Student: The target is cytoplasmic dynein light chain 1: MVDRKAVIKNADMSDDMQQDAIDCATQALEKYNIEKDIAAYIKKEFDKKYNPTWHCIVGRNFGSYVTHETKHFIYFYLGQVAILLFKSG

The starting minibinder is: NRLAARLLGIQLAELSVIVGDRVFELELPKEEYDRLMRAVRRAMRMRSDAAAERLLVETIREIQRRQEEEERAQ

Tutor: However plausible they seem, the structures and binding effects we discuss are computed predictions, not measurements.

Student: The backbone of binder Gly20 hydrogen-bonds to target Lys43 and His55. Would changing glycine 20 to leucine hurt binding?

Tutor: Yes, it's predicted to hurt, and no reliable bound arrangement emerges. This loop may need glycine's flexibility to present its backbone to the target. The starting design remains the parent sequence.

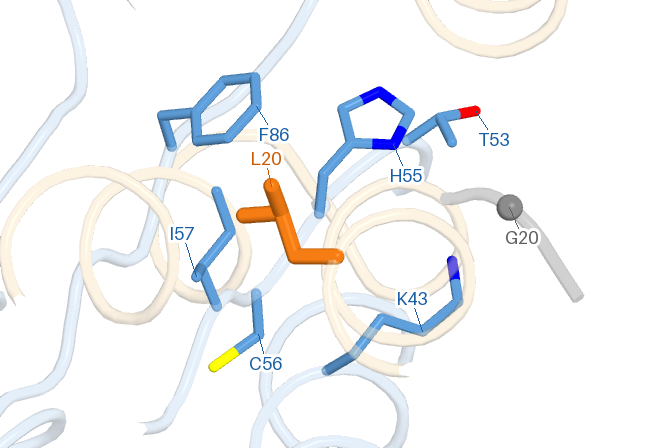
Glycine 20 to leucine is overlaid on the parent's pose, with old in gray, new in orange and target residues, including Lys43 and His55, in blue. These views use one predicted model apiece and draw its polar contacts as dashes; the description keeps to bonds found in a majority of the models.

Student: Val19, in the binder's first strand, only grazes target His55. How would you classify valine 19 to glutamate: affinity-enhancing, affinity-reducing or neutral?

Tutor: Affinity-reducing, by prediction. The design's placement is uncertain, but glutamate favors strands less than valine does and may unsettle this one.

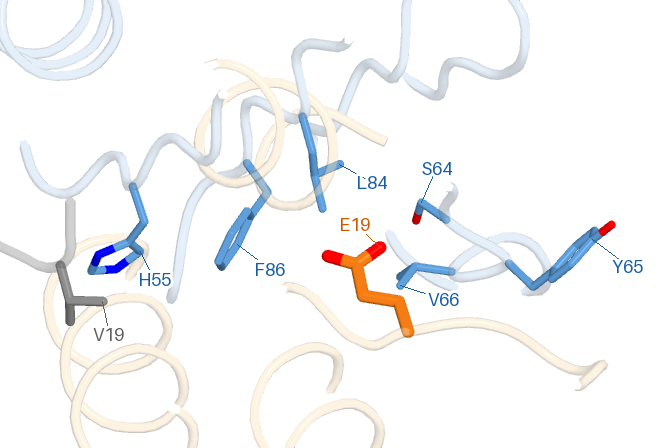
Valine 19 to glutamate is overlaid on the parent's pose, near target His55, Val66 and Phe86.

Student: Leu56, in the binder's third helix, rests against target His55 and Phe86. Does leucine 56 to tyrosine make a stronger or weaker binder than the parent sequence?

Tutor: Weaker, as modelled. There is no dependable structure to inspect, though a bulky ring with a hydroxyl may fit poorly in leucine's space.

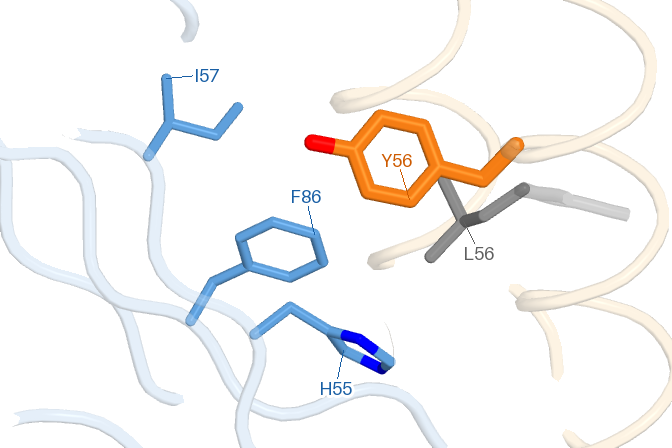
Leucine 56 to tyrosine is shown with target His55, Ile57 and Phe86.

Student: Ala13, in the binder's first strand, has no lasting contact with the target. What does alanine 13 to tyrosine do to recognition?

Tutor: Recognition is predicted to improve. Tyr13 lies against target Asn61 and Phe62, although binder Met37 loses contact with target Leu84. The ring probably covers a surface that alanine is too short to reach. This design becomes the parent sequence.

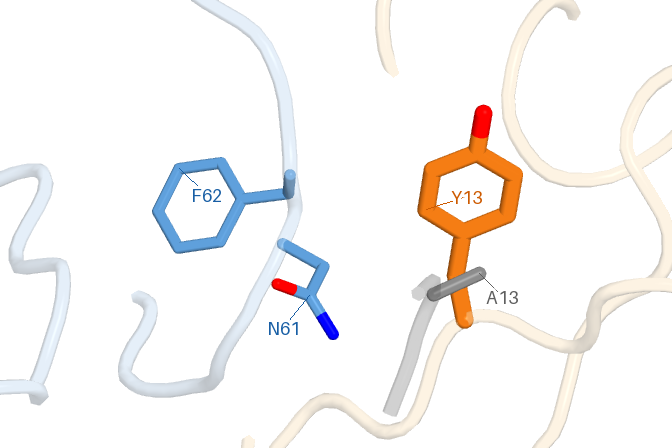
Alanine 13 to tyrosine is shown with target Asn61 and Phe62.

Student: Met44, in the binder's second helix, nestles among target Val66, Phe73, Leu84 and Phe86. Does methionine 44 to valine strengthen binding?

Tutor: No, computed binding gets much weaker. Val44 touches target Thr70 and Phe86 but misses Val66, Phe73 and Leu84. This hydrophobic patch seems to need methionine's reach, and valine is also less suited to a helix.

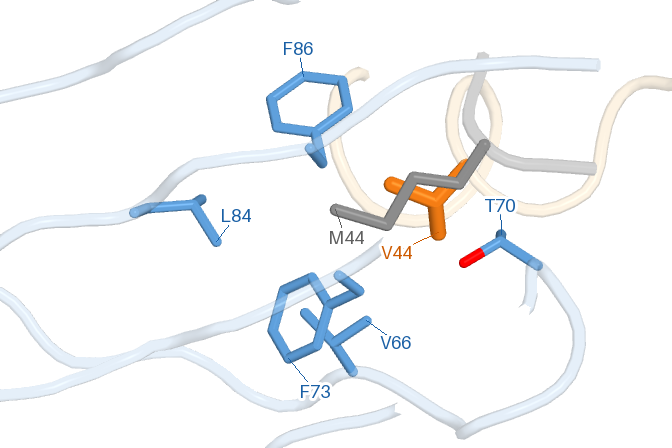
Methionine 44 to valine is shown with target Val66, Thr70, Phe73, Leu84 and Phe86.

Student: Ser16, in the binder's first strand, sits against target Glu35 and Lys36. It hydrogen-bonds to the backbone of Lys36 and pairs backbone to backbone with target Val58. Is it true that serine 16 to arginine would leave binding unaffected?

Tutor: No, predicted binding would drop sharply, and the binder cannot be placed with confidence. Arginine is probably too large for a spot where serine tucks in close to the target's backbone.

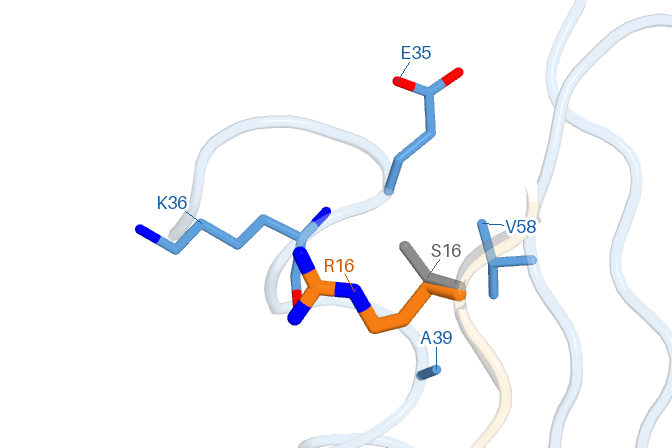
Serine 16 to arginine is shown with target Glu35, Lys36 and Val58.

Student: Back at binder Leu56, which contacts target His55 and Phe86, would leucine 56 to histidine hurt how the binder sticks?

Tutor: Yes, it's predicted to hurt badly, leaving the bound geometry unresolved. Since tyrosine also falls short, this position appears to prefer an aliphatic side chain to a ring with polar atoms.

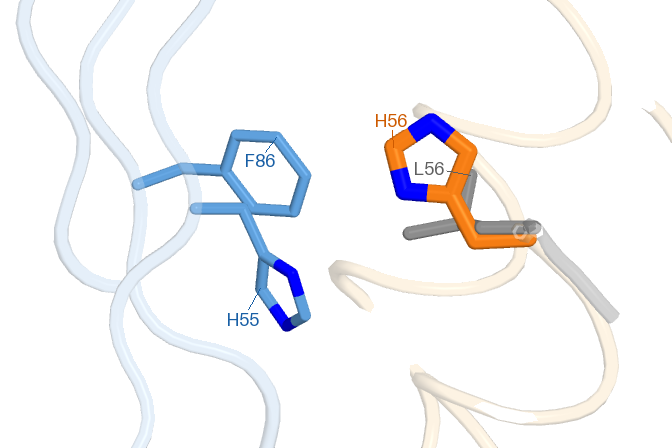
Leucine 56 to histidine is shown with target His55 and Phe86.

Student: Arg45, in the binder's second helix, has no consistent partner on the target. Is arginine 45 to tyrosine expected to enhance affinity, reduce it or be neutral?

Tutor: It is expected to reduce it greatly, and no convincing complex forms. The parent's contacts don't explain this loss.

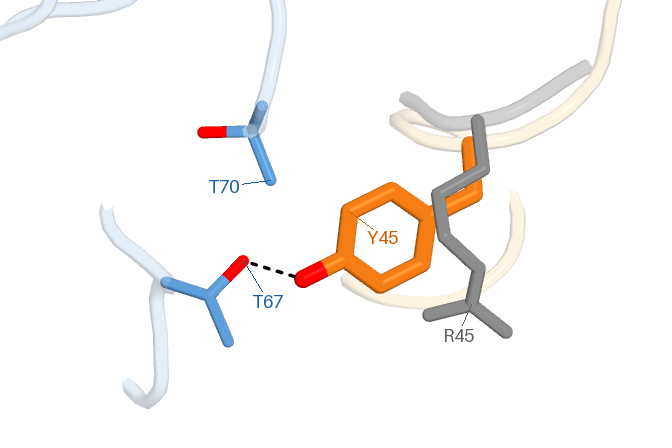
Arginine 45 to tyrosine is shown with target Thr67 and Thr70.

Student: In the same helix, binder Val40 leans on target Phe86. Is the valine 40 to methionine design a stronger or weaker binder than the parent sequence?

Tutor: Far weaker in the predictions, with no trustworthy placement. Both residues are hydrophobic, so the likely trouble is shape: a longer chain may crowd the space between helix and target.

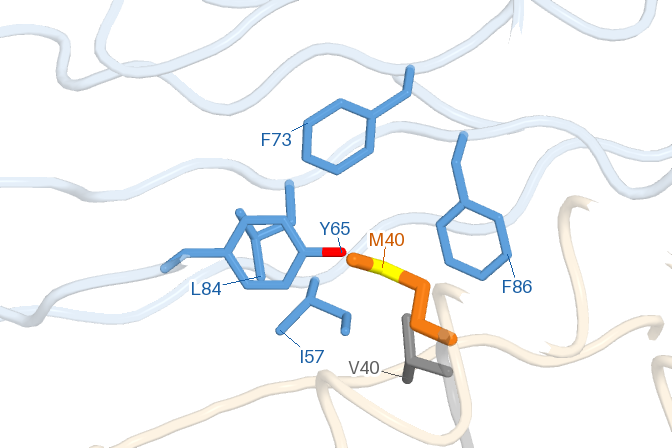
Valine 40 to methionine is shown with target Ile57, Leu84 and Phe86.

Student: Ala52, in the binder's third helix, just brushes target Ser88. Could you help me understand how alanine 52 to asparagine affects recognition?

Tutor: Modelled recognition suffers. Asn52 hydrogen-bonds to target His55 and Ser88, and binder Val40 gains contact with target Ile57. However, binder Tyr13 loses target Phe62, and binder Leu56 loses target His55. The new hydrogen bonds may not repay the lost packing and the cost of stripping water from polar groups.

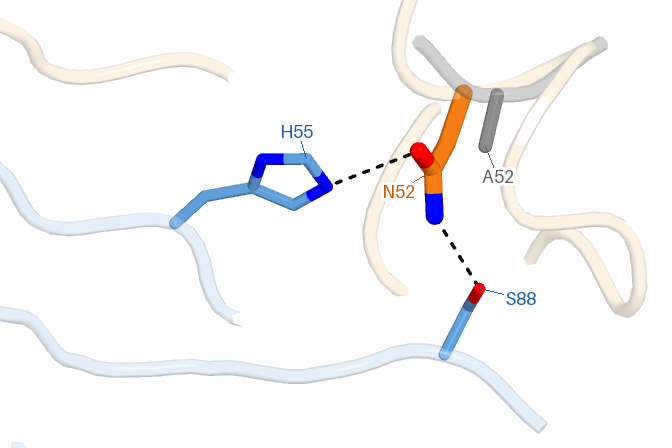
Alanine 52 to asparagine is shown with target His55 and Ser88.

Student: Glu25, in the binder's second strand, lies against target Lys36 and forms a salt bridge with it. Does glutamate 25 to aspartate strengthen binding?

Tutor: No, predicted binding gets weaker. Asp25 keeps both the packing and the salt bridge, but binder Leu56 parts from target His55. Perhaps the shorter side chain makes the binder shift to hold the charges together.

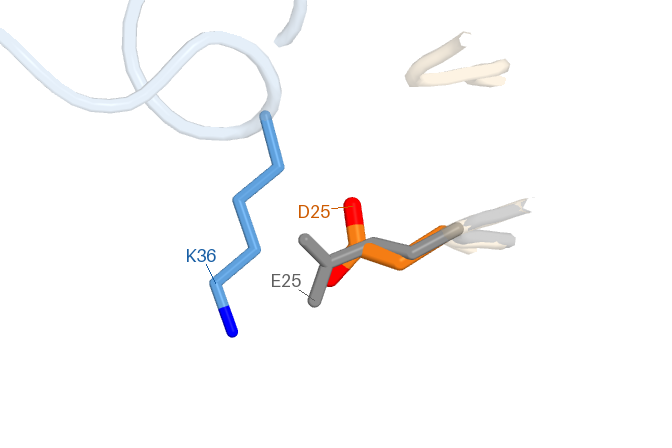
Glutamate 25 to aspartate is shown with target Lys36.

Student: Ile18, in the binder's first strand, fits against target Ala39, Ala40 and Lys43, and its backbone hydrogen-bonds with that of target Cys56. Would isoleucine 18 to phenylalanine leave binding unaffected?

Tutor: No, computed binding would fall steeply, and the design finds no well-defined position. The rigid ring may jam against the target's helix and pry the paired strands apart.

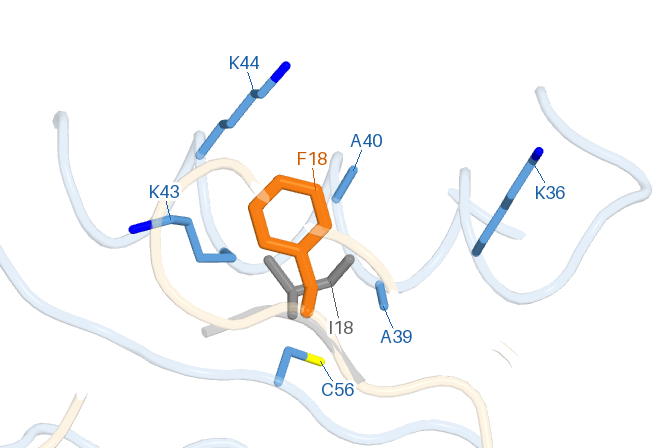
Isoleucine 18 to phenylalanine is shown with target Ala39, Ala40, Lys43 and Cys56.

Student: Returning to binder Gly20 and its backbone hydrogen bonds to target Lys43 and His55, would glycine 20 to tyrosine hurt binding?

Tutor: Yes, it's predicted to hurt severely, and the contacts cannot be read reliably. Together with leucine, this suggests that the loop lacks room for a large side chain or needs a bend that glycine makes easily.

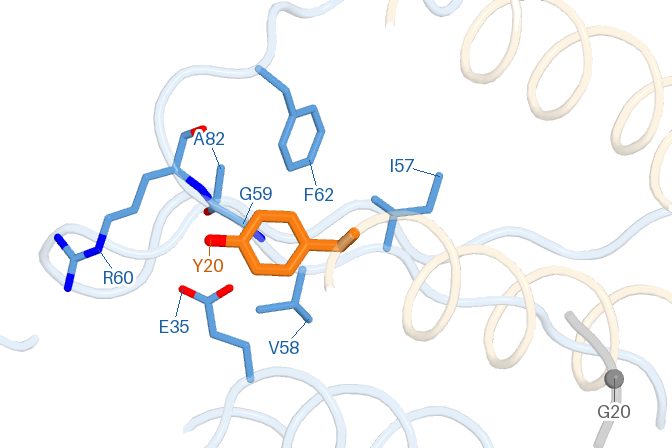
Glycine 20 to tyrosine is overlaid on the parent's pose, with target Ile57, Val58 and Phe62 among the residues drawn.

Student: Binder Glu25 offers target Lys36 both packing and an opposite charge. How would you classify the effect of glutamate 25 to isoleucine?

Tutor: As affinity-reducing, according to the prediction. Ile25 still touches Lys36, but the salt bridge is gone. Taken with aspartate, this implies that both charge and length matter here.

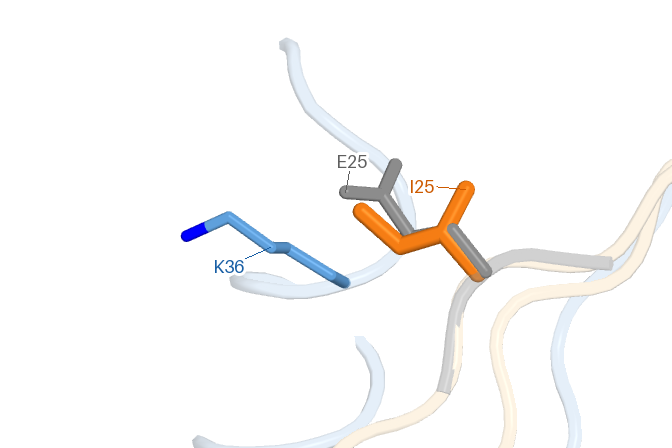
Glutamate 25 to isoleucine is shown with target Lys36.

Student: Tyr33, in the binder's second helix, presses on target Phe62 and hydrogen-bonds to the backbone of target Gly63. Is the tyrosine 33 to valine design stronger or weaker than the parent sequence?

Tutor: Stronger, as predicted. Val33 only skims Phe62 and Gly63, but binder Met37 now meets target Phe62 and Leu84, and binder Asp49 hydrogen-bonds to the backbone of target Gly89. Removing the ring may let the helices settle better against the target. This replacement joins Tyr13 in the parent sequence.

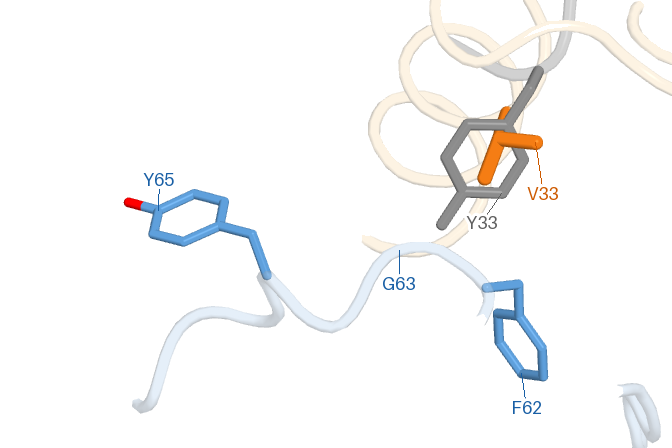
Tyrosine 33 to valine is shown with target Phe62, Gly63 and Tyr65.

Student: Val17, in the binder's first strand, contacts target Ile57. How does valine 17 to glutamine affect recognition?

Tutor: Predicted recognition suffers greatly, with no credible binding mode. Glutamine probably puts a polar amide where a compact hydrophobic group is needed.

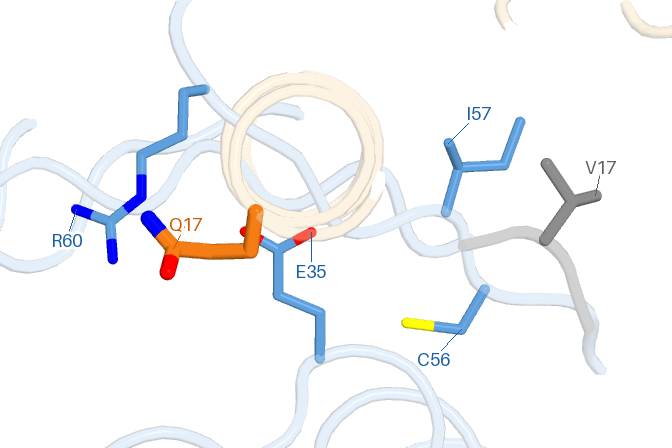
Valine 17 to glutamine is overlaid on the parent's pose, near target Cys56 and Ile57.

Student: Which design comes out best overall?

Tutor: The one combining alanine 13 to tyrosine with tyrosine 33 to valine. It is predicted to bind far better than the start, with moderate confidence in its interface. Its sequence is: NRLAARLLGIQLYELSVIVGDRVFELELPKEEVDRLMRAVRRAMRMRSDAAAERLLVETIREIQRRQEEEERAQ

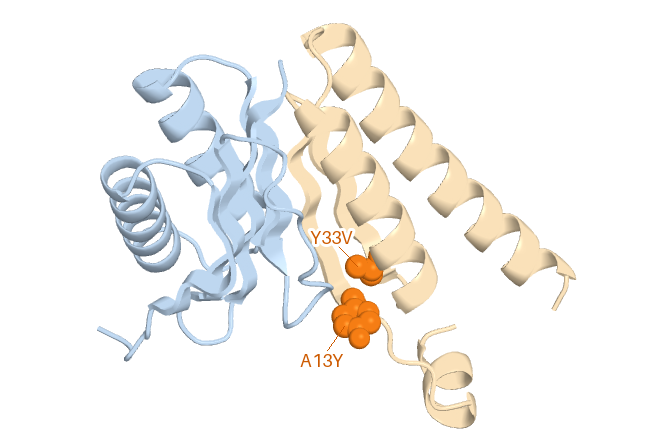
The final complex has the target in pale blue and the binder in pale orange, with the replaced side chains, Tyr13 and Val33, as orange spheres.

Student: So what does this target want from a binder?

Tutor: The predictions favor a binder strand that pairs with the backbone of target Cys56 and Val58 and carries closely fitting side chains. These are small, polar Ser16, hydrophobic Leu15 and Val17 against target Ile57, and branched Ile18 against the target's helix, followed by Val19 and a flexible Gly20. They also favor an aromatic ring at binder position 13, by target Asn61 and Phe62, and glutamate at 25 for target Lys36.

On the binder's helices, they favor hydrophobic residues sized to their sites: long Met37 by target Phe62 and Leu84, and long Met44, compact Val40 and aliphatic Leu56 around target Phe86. Valine is preferred to tyrosine at 33. Binder Arg45 is worth keeping too, and forms a salt bridge with target Glu69 in the final model.

They disfavor extra bulk at binder positions 16, 18, 20 and 40, polar replacements at 17 and 19, rings at 56, and shorter side chains at 25 and 44. As Asn52 suggests, new hydrogen bonds may be a poor trade when they cost packing elsewhere.